Target, a stress-response A/B barrel domain-containing protein from unclassified Verrucomicrobiota: MRIFGFGEGLARGLGFVSGGDFPRNAIRIFSVKDMLTHIVIFRTRNADKVGLLREGVETLRAIDGVKFFHCGAPVPSQRPVVDDFFDVALVVAFENDEDGLARYASHPVHVNFVENYLKPAGGKLLVYDVK

Starting antibody Fv, numbered sequentially along each chain: VH: EVKLVESGGGLVQPGGSLKLSCAASGITLSGYTMSWVRQTPEKRLEWVAYISGSGSKTYYPDTVKGRFTISRDNAKNSLYLQMSSLRSEDTAMYYCARGDKYGGKKSAMDVWGAGTTVTVSS VL: DIQMTQSPSSLSASLGGKVTITCKASQDIFILVAWYQHKPGKGPRLLIQYSTIRGPDIPSRFTGSGSGRDYSFSISNLEPEDIAIYYCLQLKIPYTFGGGTQLEIK

The predicted pose of the binder on its target:
């Protein structure tokens, strides 16, 4: 199933996508643990900083509680539904979503990433948190 | 400020048992991972036990697994190490150490006590 | 278990000088390393974590670097208070320390 957004690019958590449901009825109500998936799309103001930014994003792999980690570049596409106008994408997932996100956000590696990699790269980012 | 004070060390014969305590003050232990680390007479540092903030997960190196048990009592703001089947190679200064606030096991230990000595000798 | 091979086992250096201590991991630990200072009668003191990040209130003359399996720790502008044993620690359970480096200052 797929979902189409309005217009170009990613909207902040509220795009429309046609093609069916991604059901939340698979929620594991009988589990005390939920996975939180943190998705970040980075577009730098300065193309010369893409390498530095990606190096910085890779350091986030050291943060404890990460169950899945992928950092990548866009795959160019002629398909209109594919938004390939970004420089770096991060997908990371945690158990115990509230503690995991708090640990991630305050972690020394994350603080260092923001100050020494993200701020110098500048530009925009879009964040999607999925449960 | 967090302060960690170990106690319960002493002289014990091989095969004996000993229980170490670590009292924390300045904050509640709840939410912090904790470890025991020892320094041998040869000045090697060895990690010997880890416990999660809630106490639900514990880890040990093979050298002490099955002989040492780490536990905590968050209501008493305390950490424990129950040692059994003690051997001469367990002779060391034992430190209590604070880890990550939210249960991280890839985090450095940032607050340490001054240690308590365990001597295993005939 | 991941072994940490720390070098050298002892060092002697002059006040105001610089020393460098290394640790080599038996496998890639991807910046999961910390550096400690240990003085008699006290618990170890965290200096550096995650290869390069100083702990709070740690002077900038303490620095760390490295990635993969190869990590370095340096002290510049050596002071008498720097006399201690220094250890690296890899941060993947089961945690393992390097063998330590005794620093002396003339």
């Amino acid at each position: 199933m797929r979902i189409f957004g309005f217009g170009e690019g990613l909207a902040r958590g509220l795009g429309f996508v046609s093609g069916g449901d991604f059901p939340r009825n698979a929620i594991r109500i009988f589990s005390v643990k939920d996975m939180l998936t943190h998705i970040v799309i980075f577009r730098t103001r300065n193309a010369d900083k893409v390498g530095l930014l990606r190096e910085g994003v890779e350091t986030l792999r050291a943060i404890d509680g990460v169950k899945f980690f992928h950092c990548g570049a866009p795959v160019p596409s002629q398909r209109p539904v594919v938004d390939d106008f970004f420089d770096v994408a991060l997908v990371v997932a945690f158990e115990n979503d509230e503690d995991g996100l708090a640990r991630y956000a305050s972690h020394p590696v994350h603080v260092n990433f923001v100050e020494n990699y993200l701020k110098p790269a500048g530009g925009k980012l879009l964040v999607y948190d999925v449960k | 400020e967090v302060k960690l004070v170990e106690s319960g060390g002493g002289l014990v014969q091989p095969g004996g048992s000993l229980k170490l305590s670590c009292a924390a003050s300045g904050i509640t232990l709840s939410g912090y991972t904790m470890s025991w680390v020892r320094q041998t007479p040869e000045k090697r540092l060895e990690w010997v036990a880890y416990i999660s903030g809630s106490g639900s997960k514990t880890y040990y190196p093979d050298t002490v697994k099955g002989r040492f048990t780490i536990s905590r009592d968050n209501a008493k703001n305390s950490l424990y190490l129950q040692m059994s089947s003690l051997r001469s190679e367990d002779t060391a200064m034992y430190y209590c150490a604070r880890g990550d606030k939210y249960g991280g096991k890839k985090s450095a230990m940032d607050v340490w006590g001054a240690g308590t000595t365990v001597t295993v000798s005939s | 278990d991941i072994q940490m091979t720390q070098s050298p086992s002892s060092l002697s250096a002059s006040l105001g000088g610089k020393v460098t201590i290394t640790c080599k991991a038996s496998q890639d630990i991807f910046i999961l390393v910390a550096w400690y200072q240990h003085k008699p009668g006290k618990g170890p003191r965290l200096l550096i974590q995650y290869s390069t990040i100083r702990g709070p209130d740690i002077p900038s003359r303490f620095t760390g670097s490295g990635s993969g399996r190869d990590y370095s720790f340096s002290i510049s502008n050596l002071e008498p208070e720097d006399i201690a044993i220094y250890y690296c620690l890899q941060l993947k359970i089961p945690y393992t320390f390097g063998g330590g480096t005794q620093l002396e200052i003339k």

None of these binders was made or assayed; all structures and binding effects were predicted.

## Variant 1: VH K105E and K106R

Introduced together, VH K105E and K106R improved the predicted affinity over the starting design. In this part of CDR-H3, K105 had made a backbone hydrogen bond to target loop residue D64, and K106 had rested against the same aspartate. Both contacts survived, and VH R106 added a hydrogen bond to the backbone of target A62, a role suited to its guanidinium group. VH E105 brought a negative charge close to target D64, which is normally unfavorable. The arginine therefore seemed the likelier source of the gain, although the swaps were not separated. This variant became the template, the best design so far and the basis for further swaps.

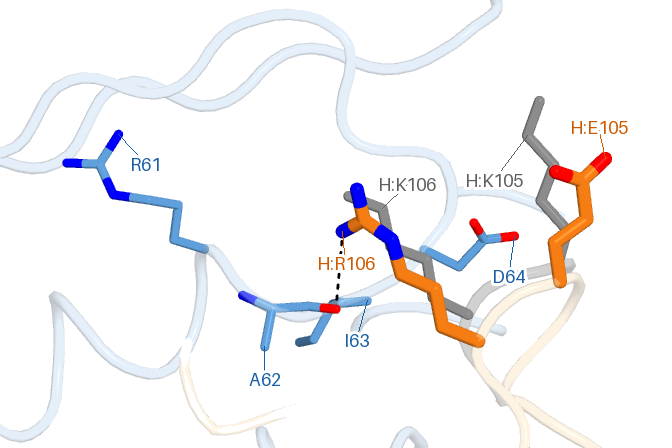
VH K105E and K106R beside target R61, A62, I63 and D64, with old side chains in gray, new ones in orange and target residues in blue. The close-ups each come from a single predicted structure, whose polar contacts are dashed; some don't hold up in repeat predictions, and the text doesn't count them.

## Variant 2: VL F30G

With VL F30G included, the binder was predicted to track the template closely. In the template, this CDR-L1 phenylalanine only grazed target A62. Glycine made no lasting contact, and neighboring VL I31 lost its packing against target T59. The ring apparently contributed little in this setting, but removing it brought no advantage, and the template kept it.

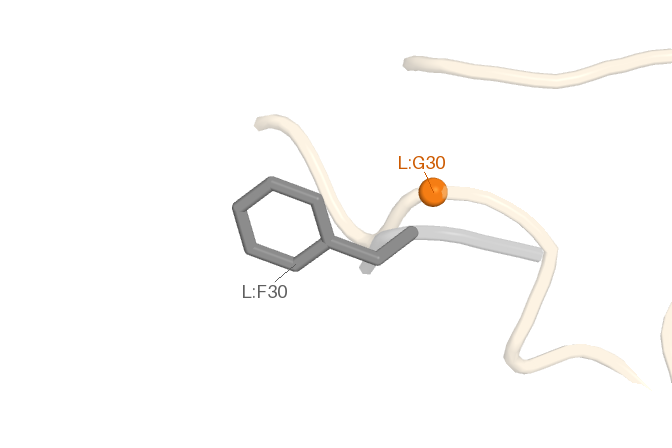
VL F30G, with no target residue near enough to be drawn.

## Variant 3: VL I31L and I53P

The binder with VL I31L and I53P was a far weaker predicted hit than the template. VL I31 had lain against target T59 and A62, and VL I53, in CDR-L2, against P108, V109 and N112 on another target helix. The variant could not be placed reliably, so its contacts were unknown. Leucine branches differently from isoleucine, and proline shortens the reach of the side chain while constraining the backbone, so either swap could have disturbed the fit. Neither was kept.

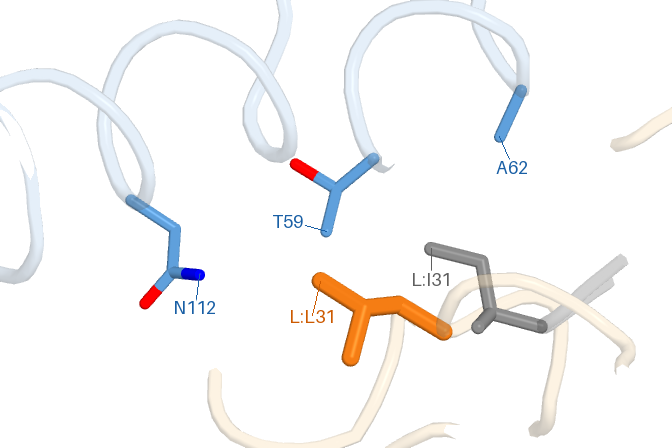
VL I31L with target T59, A62 and N112.

## Variant 4: VL L32Y

Introduced into CDR-L1, VL L32Y compromised the computed affinity. Tyrosine touched target A62 as leucine had, but the binder shifted on the target. VL F30 and Y50 gained packing against A62, while VH E105 lost its backbone hydrogen bond to target D64 and VH R106 lost its packing there. The larger ring may have pushed CDR-H3 away from D64, at a cost that relief of the nearby charge repulsion did not repay. Leucine was retained.

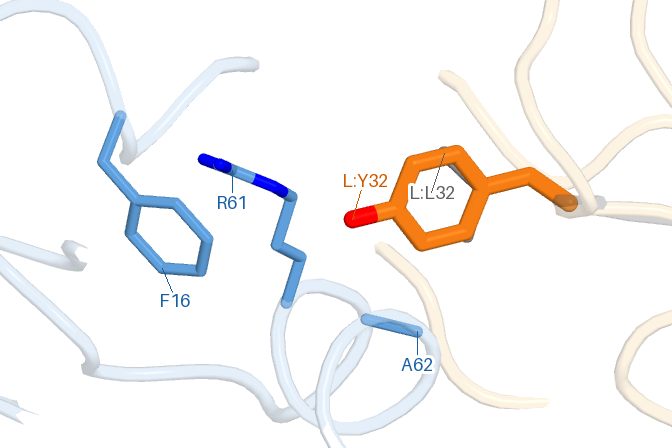
VL L32Y near target F16, R61 and A62, with the old binder superimposed on the new pose.

## Variant 5: VH R106V

As long as it carried VH R106V, the binder was expected to underperform the template by a wide margin. The arginine had hydrogen-bonded to the backbone of target A62 and lain against D64; with valine, no dependable binding arrangement emerged. A short, nonpolar side chain could supply neither that hydrogen bond nor a positive charge near the aspartate, which plausibly explained the loss. The swap was discarded.

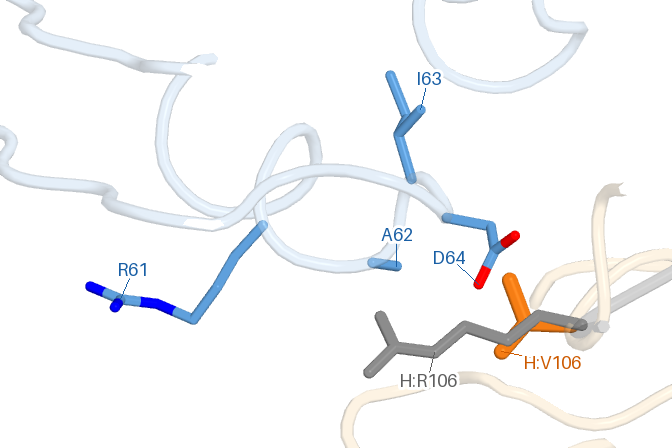
VH R106V, overlaid on the template pose, with target R61, A62, I63 and D64.

## Variant 6: VL F30Y and Y50H

The binder bearing VL F30Y and Y50H was modelled as a much weaker hit than the template. VL F30 had only brushed target A62, whereas VL Y50, in CDR-L2, had hydrogen-bonded to target H107 and packed against H107 and V109. The new complex was too uncertain for contacts to be assigned. The shorter reach of histidine made Y50H the more likely cause, but an effect of the added hydroxyl at VL 30 could not be excluded. Both swaps were dropped.

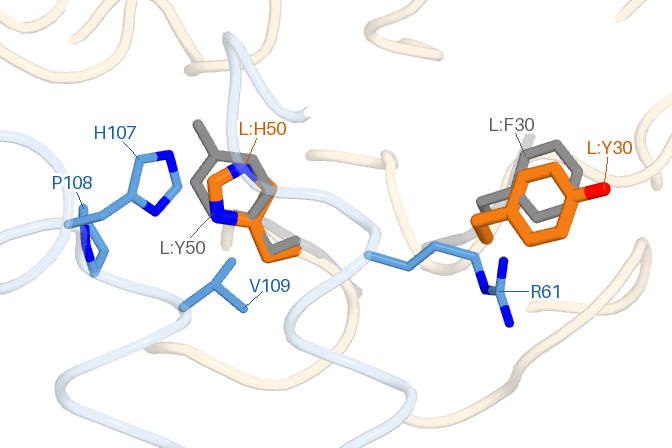
VL F30Y and Y50H with target R61, H107, P108 and V109.

## Variant 7: VH R106L and VL Q49M

Introduced as a pair, VH R106L and VL Q49M severely reduced the predicted affinity. VH R106 had engaged target A62 and D64, while framework residue VL Q49 had made only glancing contact with target P108. No trustworthy placement was found for the variant. Leucine, like valine, lacks the charge and hydrogen-bond donors of arginine, so the result was consistent with variant 5, although the share due to methionine remained unknown. The template was unchanged.

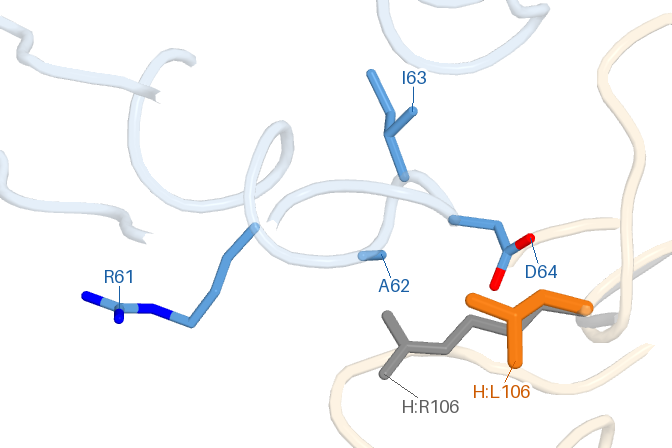
VH R106L, overlaid on the template pose, beside target R61 through D64.

## Variant 8: VL Y50R

With VL Y50R in place, the binder was predicted to fall far short of the template. Tyrosine had provided a hydrogen bond to target H107 and a flat surface against H107 and V109, and its replacement left the binding mode unresolved. Arginine can donate hydrogen bonds, but its flexible, charged side chain was probably a poor substitute for a ring on this largely nonpolar patch. The swap was not adopted.

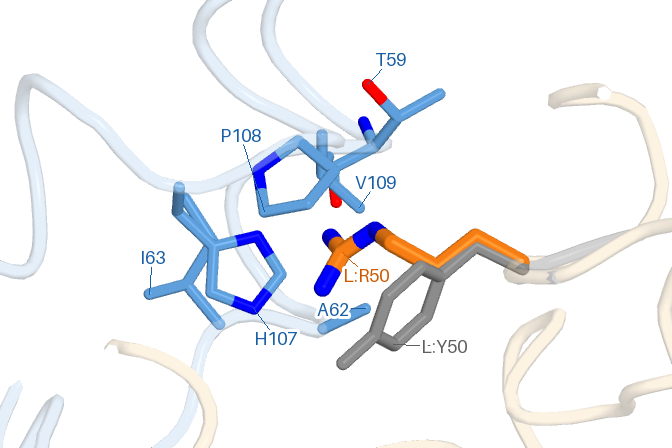
VL Y50R, overlaid on the template pose, among target T59, A62, I63, H107, P108 and V109.

## Variant 9: VH A108V

The binder with VH A108V was a stronger predicted hit than the template. Neither alanine nor valine at this CDR-H3 position touched the target consistently, and the differences appeared elsewhere. VH G104 and R106 gained backbone hydrogen bonds to target D64, VH E105 no longer held its charge close to that aspartate, and VL F30 gained packing against target T59. The bulkier, β-branched valine may have steadied the loop in a shape that presented its backbone to D64. The variant became the new template.

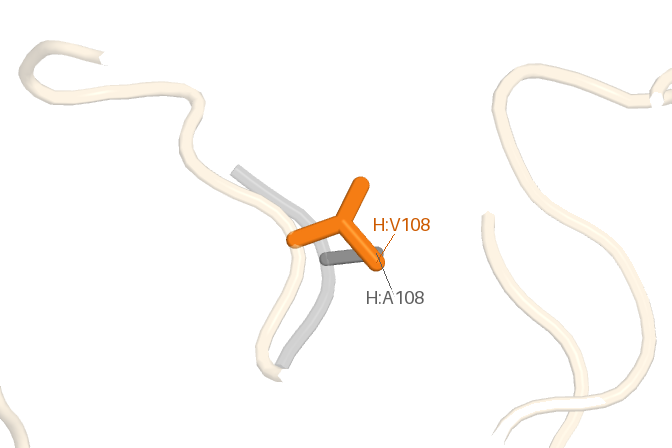
VH A108V, with no target residue close enough to appear.

## Variant 10: VL Y50D

Introduced into the new template, VL Y50D greatly weakened the modelled affinity. Here the tyrosine had covered target H107, P108 and V109 while hydrogen-bonding to H107. The aspartate variant gave no credible complex. Its short, charged side chain presumably could not span that surface and would have been costly to bury. With either charge now disfavored at this position, a need for the large neutral ring was the simplest interpretation, and tyrosine stayed.

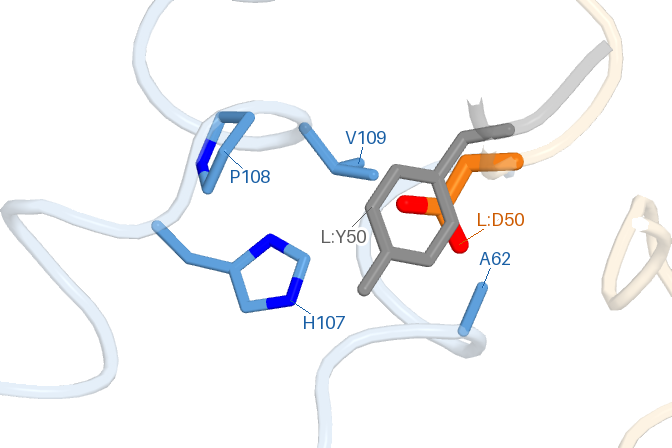
VL Y50D with target A62, H107, P108 and V109.

## Variant 11: VL I31L and I53M

As long as VL I31L and I53M were included, the binder was expected to lag far behind the template. VL I31 had contacted target T59 and A62, and VL I53 had contacted V109 and N112; the contacts of their replacements could not be established. Methionine lacks the backbone constraint of proline, so that constraint could not explain both this result and variant 3. The shared I31L swap, the loss of VL I53, or both could have been responsible. The pair was set aside.

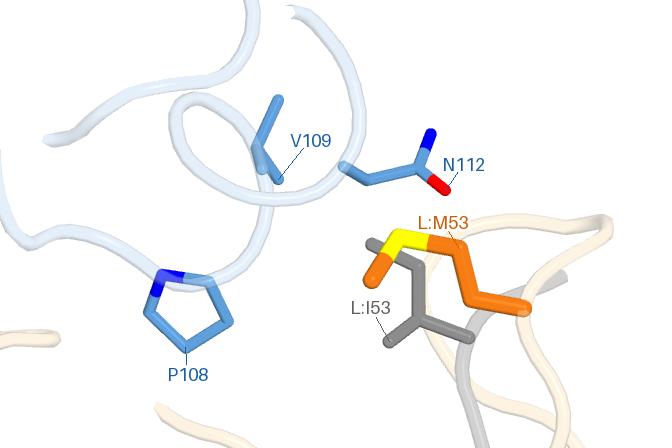
VL I53M with target P108, V109 and N112.

## Variant 12: VH G104M

The binder carrying VH G104M was computed to be a stronger hit than the template. Glycine had offered only a backbone hydrogen bond to target D64. Methionine preserved that bond and added packing against D64 and helix residue R103 of the target. Nearby, VH Y102 gained contact with target A102, although VH R106 gave up a hydrogen bond to the backbone of target R61. The flexible, uncharged side chain probably filled space between the target loop and helix that glycine had left empty. This variant was carried forward as the template.

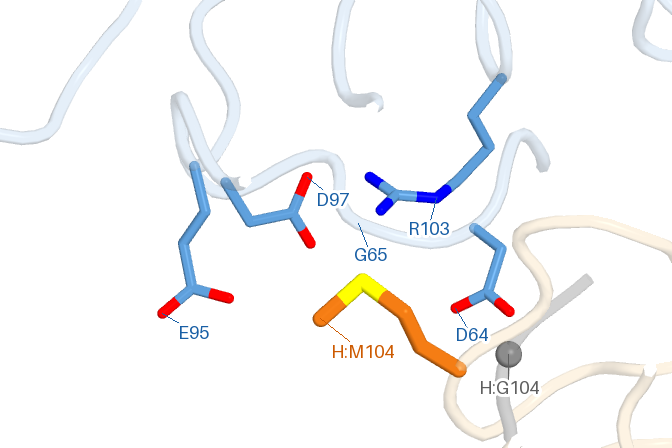
VH G104M with target D64, G65, E95, D97 and R103.

## Variant 13: VH M104R and R106S

Introduced together, VH M104R and R106S sharply compromised the predicted affinity. VH R104 lay against target D64 and H107 and hydrogen-bonded to the backbone of R103, but lacked the backbone bond to D64 and the packing against R103 seen with methionine. VH S106 kept the D64 contacts and lost the hydrogen bond to target A62.

The changes spread further: VH Y102 lost its packing against target D99 and its backbone bond to R103, and VL Y50 lost its bond to target H107. Moving the arginine along the loop thus seemed to unsettle both chains, although neither swap could be blamed individually. The template was retained.

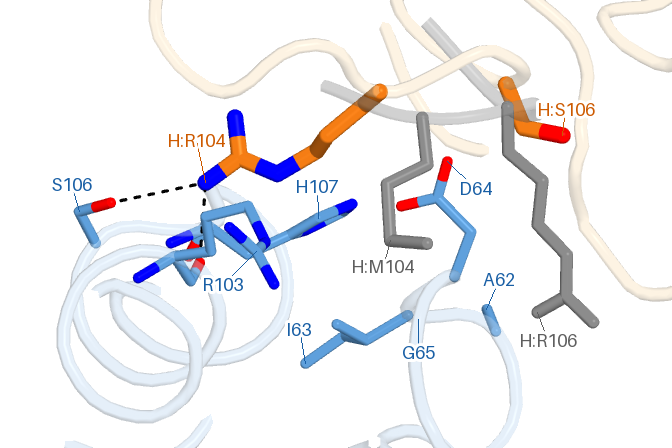
VH M104R and R106S with target A62 through G65, R103, S106 and H107.

## Variant 14: VL I31L

With VL I31L as its only swap, the binder was predicted to underperform the template. Isoleucine had rested against target A62, whereas leucine met T59 instead. VH R106 gained a hydrogen bond to the backbone of target I63, which evidently did not compensate. Because the two side chains are isomers, the loss pointed to a preference for shape. It was milder than in variants 3 and 11, suggesting that the VL 53 swaps had added harm of their own, although the templates differed. Isoleucine was kept.

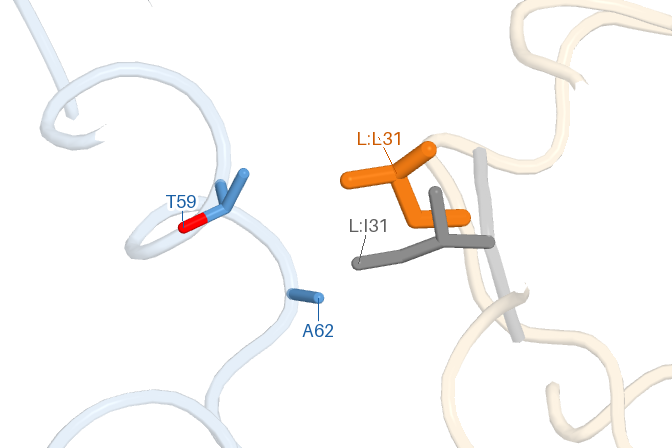
VL I31L with target T59 and A62.

## Variant 15: VL T52S

The binder with VL T52S was a predicted hit comparable to the template. Although flanked in CDR-L2 by the contact residues Y50 and I53, this position made no persistent contact with the target before or after the swap. Removing a methyl group while keeping the hydroxyl appeared to matter little, and the swap was not taken up.

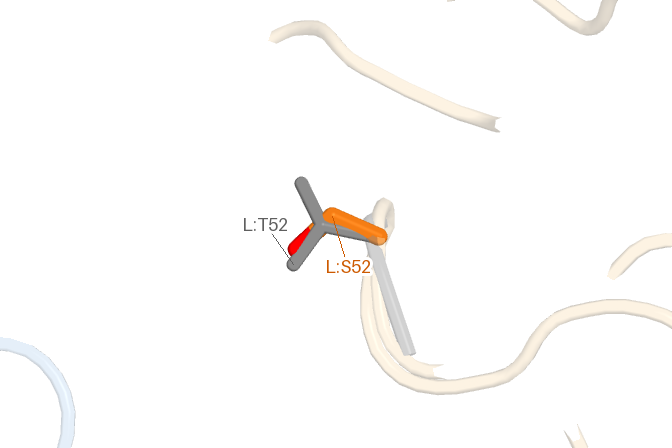
VL T52S, with no target residue within drawing range.

## Variant 16: VH T58K

Introduced into CDR-H2, VH T58K left the computed affinity essentially conserved. Neither threonine nor lysine engaged the target steadily, so the added length and positive charge presumably found no partner. The template stayed as it was.

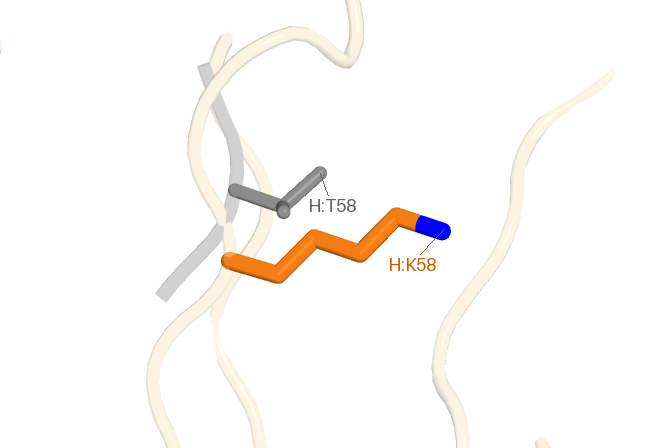
VH T58K, with no target residue near enough to be shown.

## Final design and target preferences

The best design overall was variant 12: VH: EVKLVESGGGLVQPGGSLKLSCAASGITLSGYTMSWVRQTPEKRLEWVAYISGSGSKTYYPDTVKGRFTISRDNAKNSLYLQMSSLRSEDTAMYYCARGDKYGMERSVMDVWGAGTTVTVSS VL: DIQMTQSPSSLSASLGGKVTITCKASQDIFILVAWYQHKPGKGPRLLIQYSTIRGPDIPSRFTGSGSGRDYSFSISNLEPEDIAIYYCLQLKIPYTFGGGTQLEIK

It carried VH G104M, K105E, K106R and A108V, all in CDR-H3, with VL unchanged. It was predicted to bind far better than the starting design, although confidence in the modelled interface was only moderate.

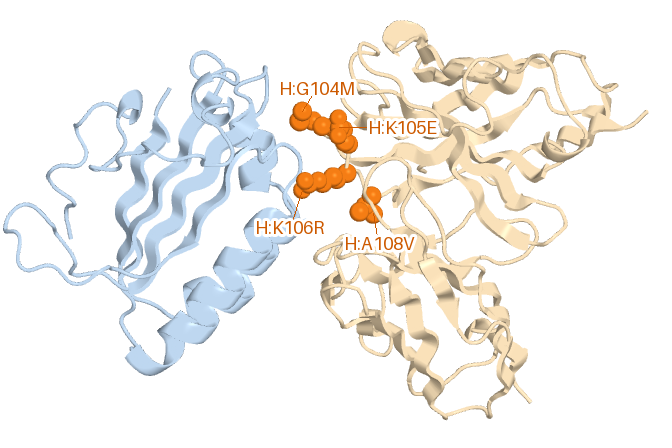
The final complex, with the target in pale blue, the binder in pale orange and side chains that differ from the start as orange spheres.

On VH, the predictions favored a CDR-H3 whose backbone at positions 104 to 106 hydrogen-bonded to target D64. They preferred methionine to glycine at VH 104, against target D64 and R103, and valine to alanine at VH 108, probably as indirect support for the loop. VH 106 appeared to need a long, positively charged donor able to reach the backbone of target A62. VH E105 bonded through its backbone, and the value of its side chain was not established. VH Y102, never varied, covered target D99, A102 and R103.

On VL, the predictions favored tyrosine at 50 for target H107, P108 and V109, and β-branched isoleucine at 31 for target A62. Isoleucine at VL 53, against target V109 and N112, also seemed preferred, on the evidence of paired swaps only. VL F30G, VL T52S and VH T58K made little difference. The predictions argued against charge at VL 50, leucine at VL 31, a bulky ring at VL 32, and short or nonpolar replacements for the arginine at VH 106.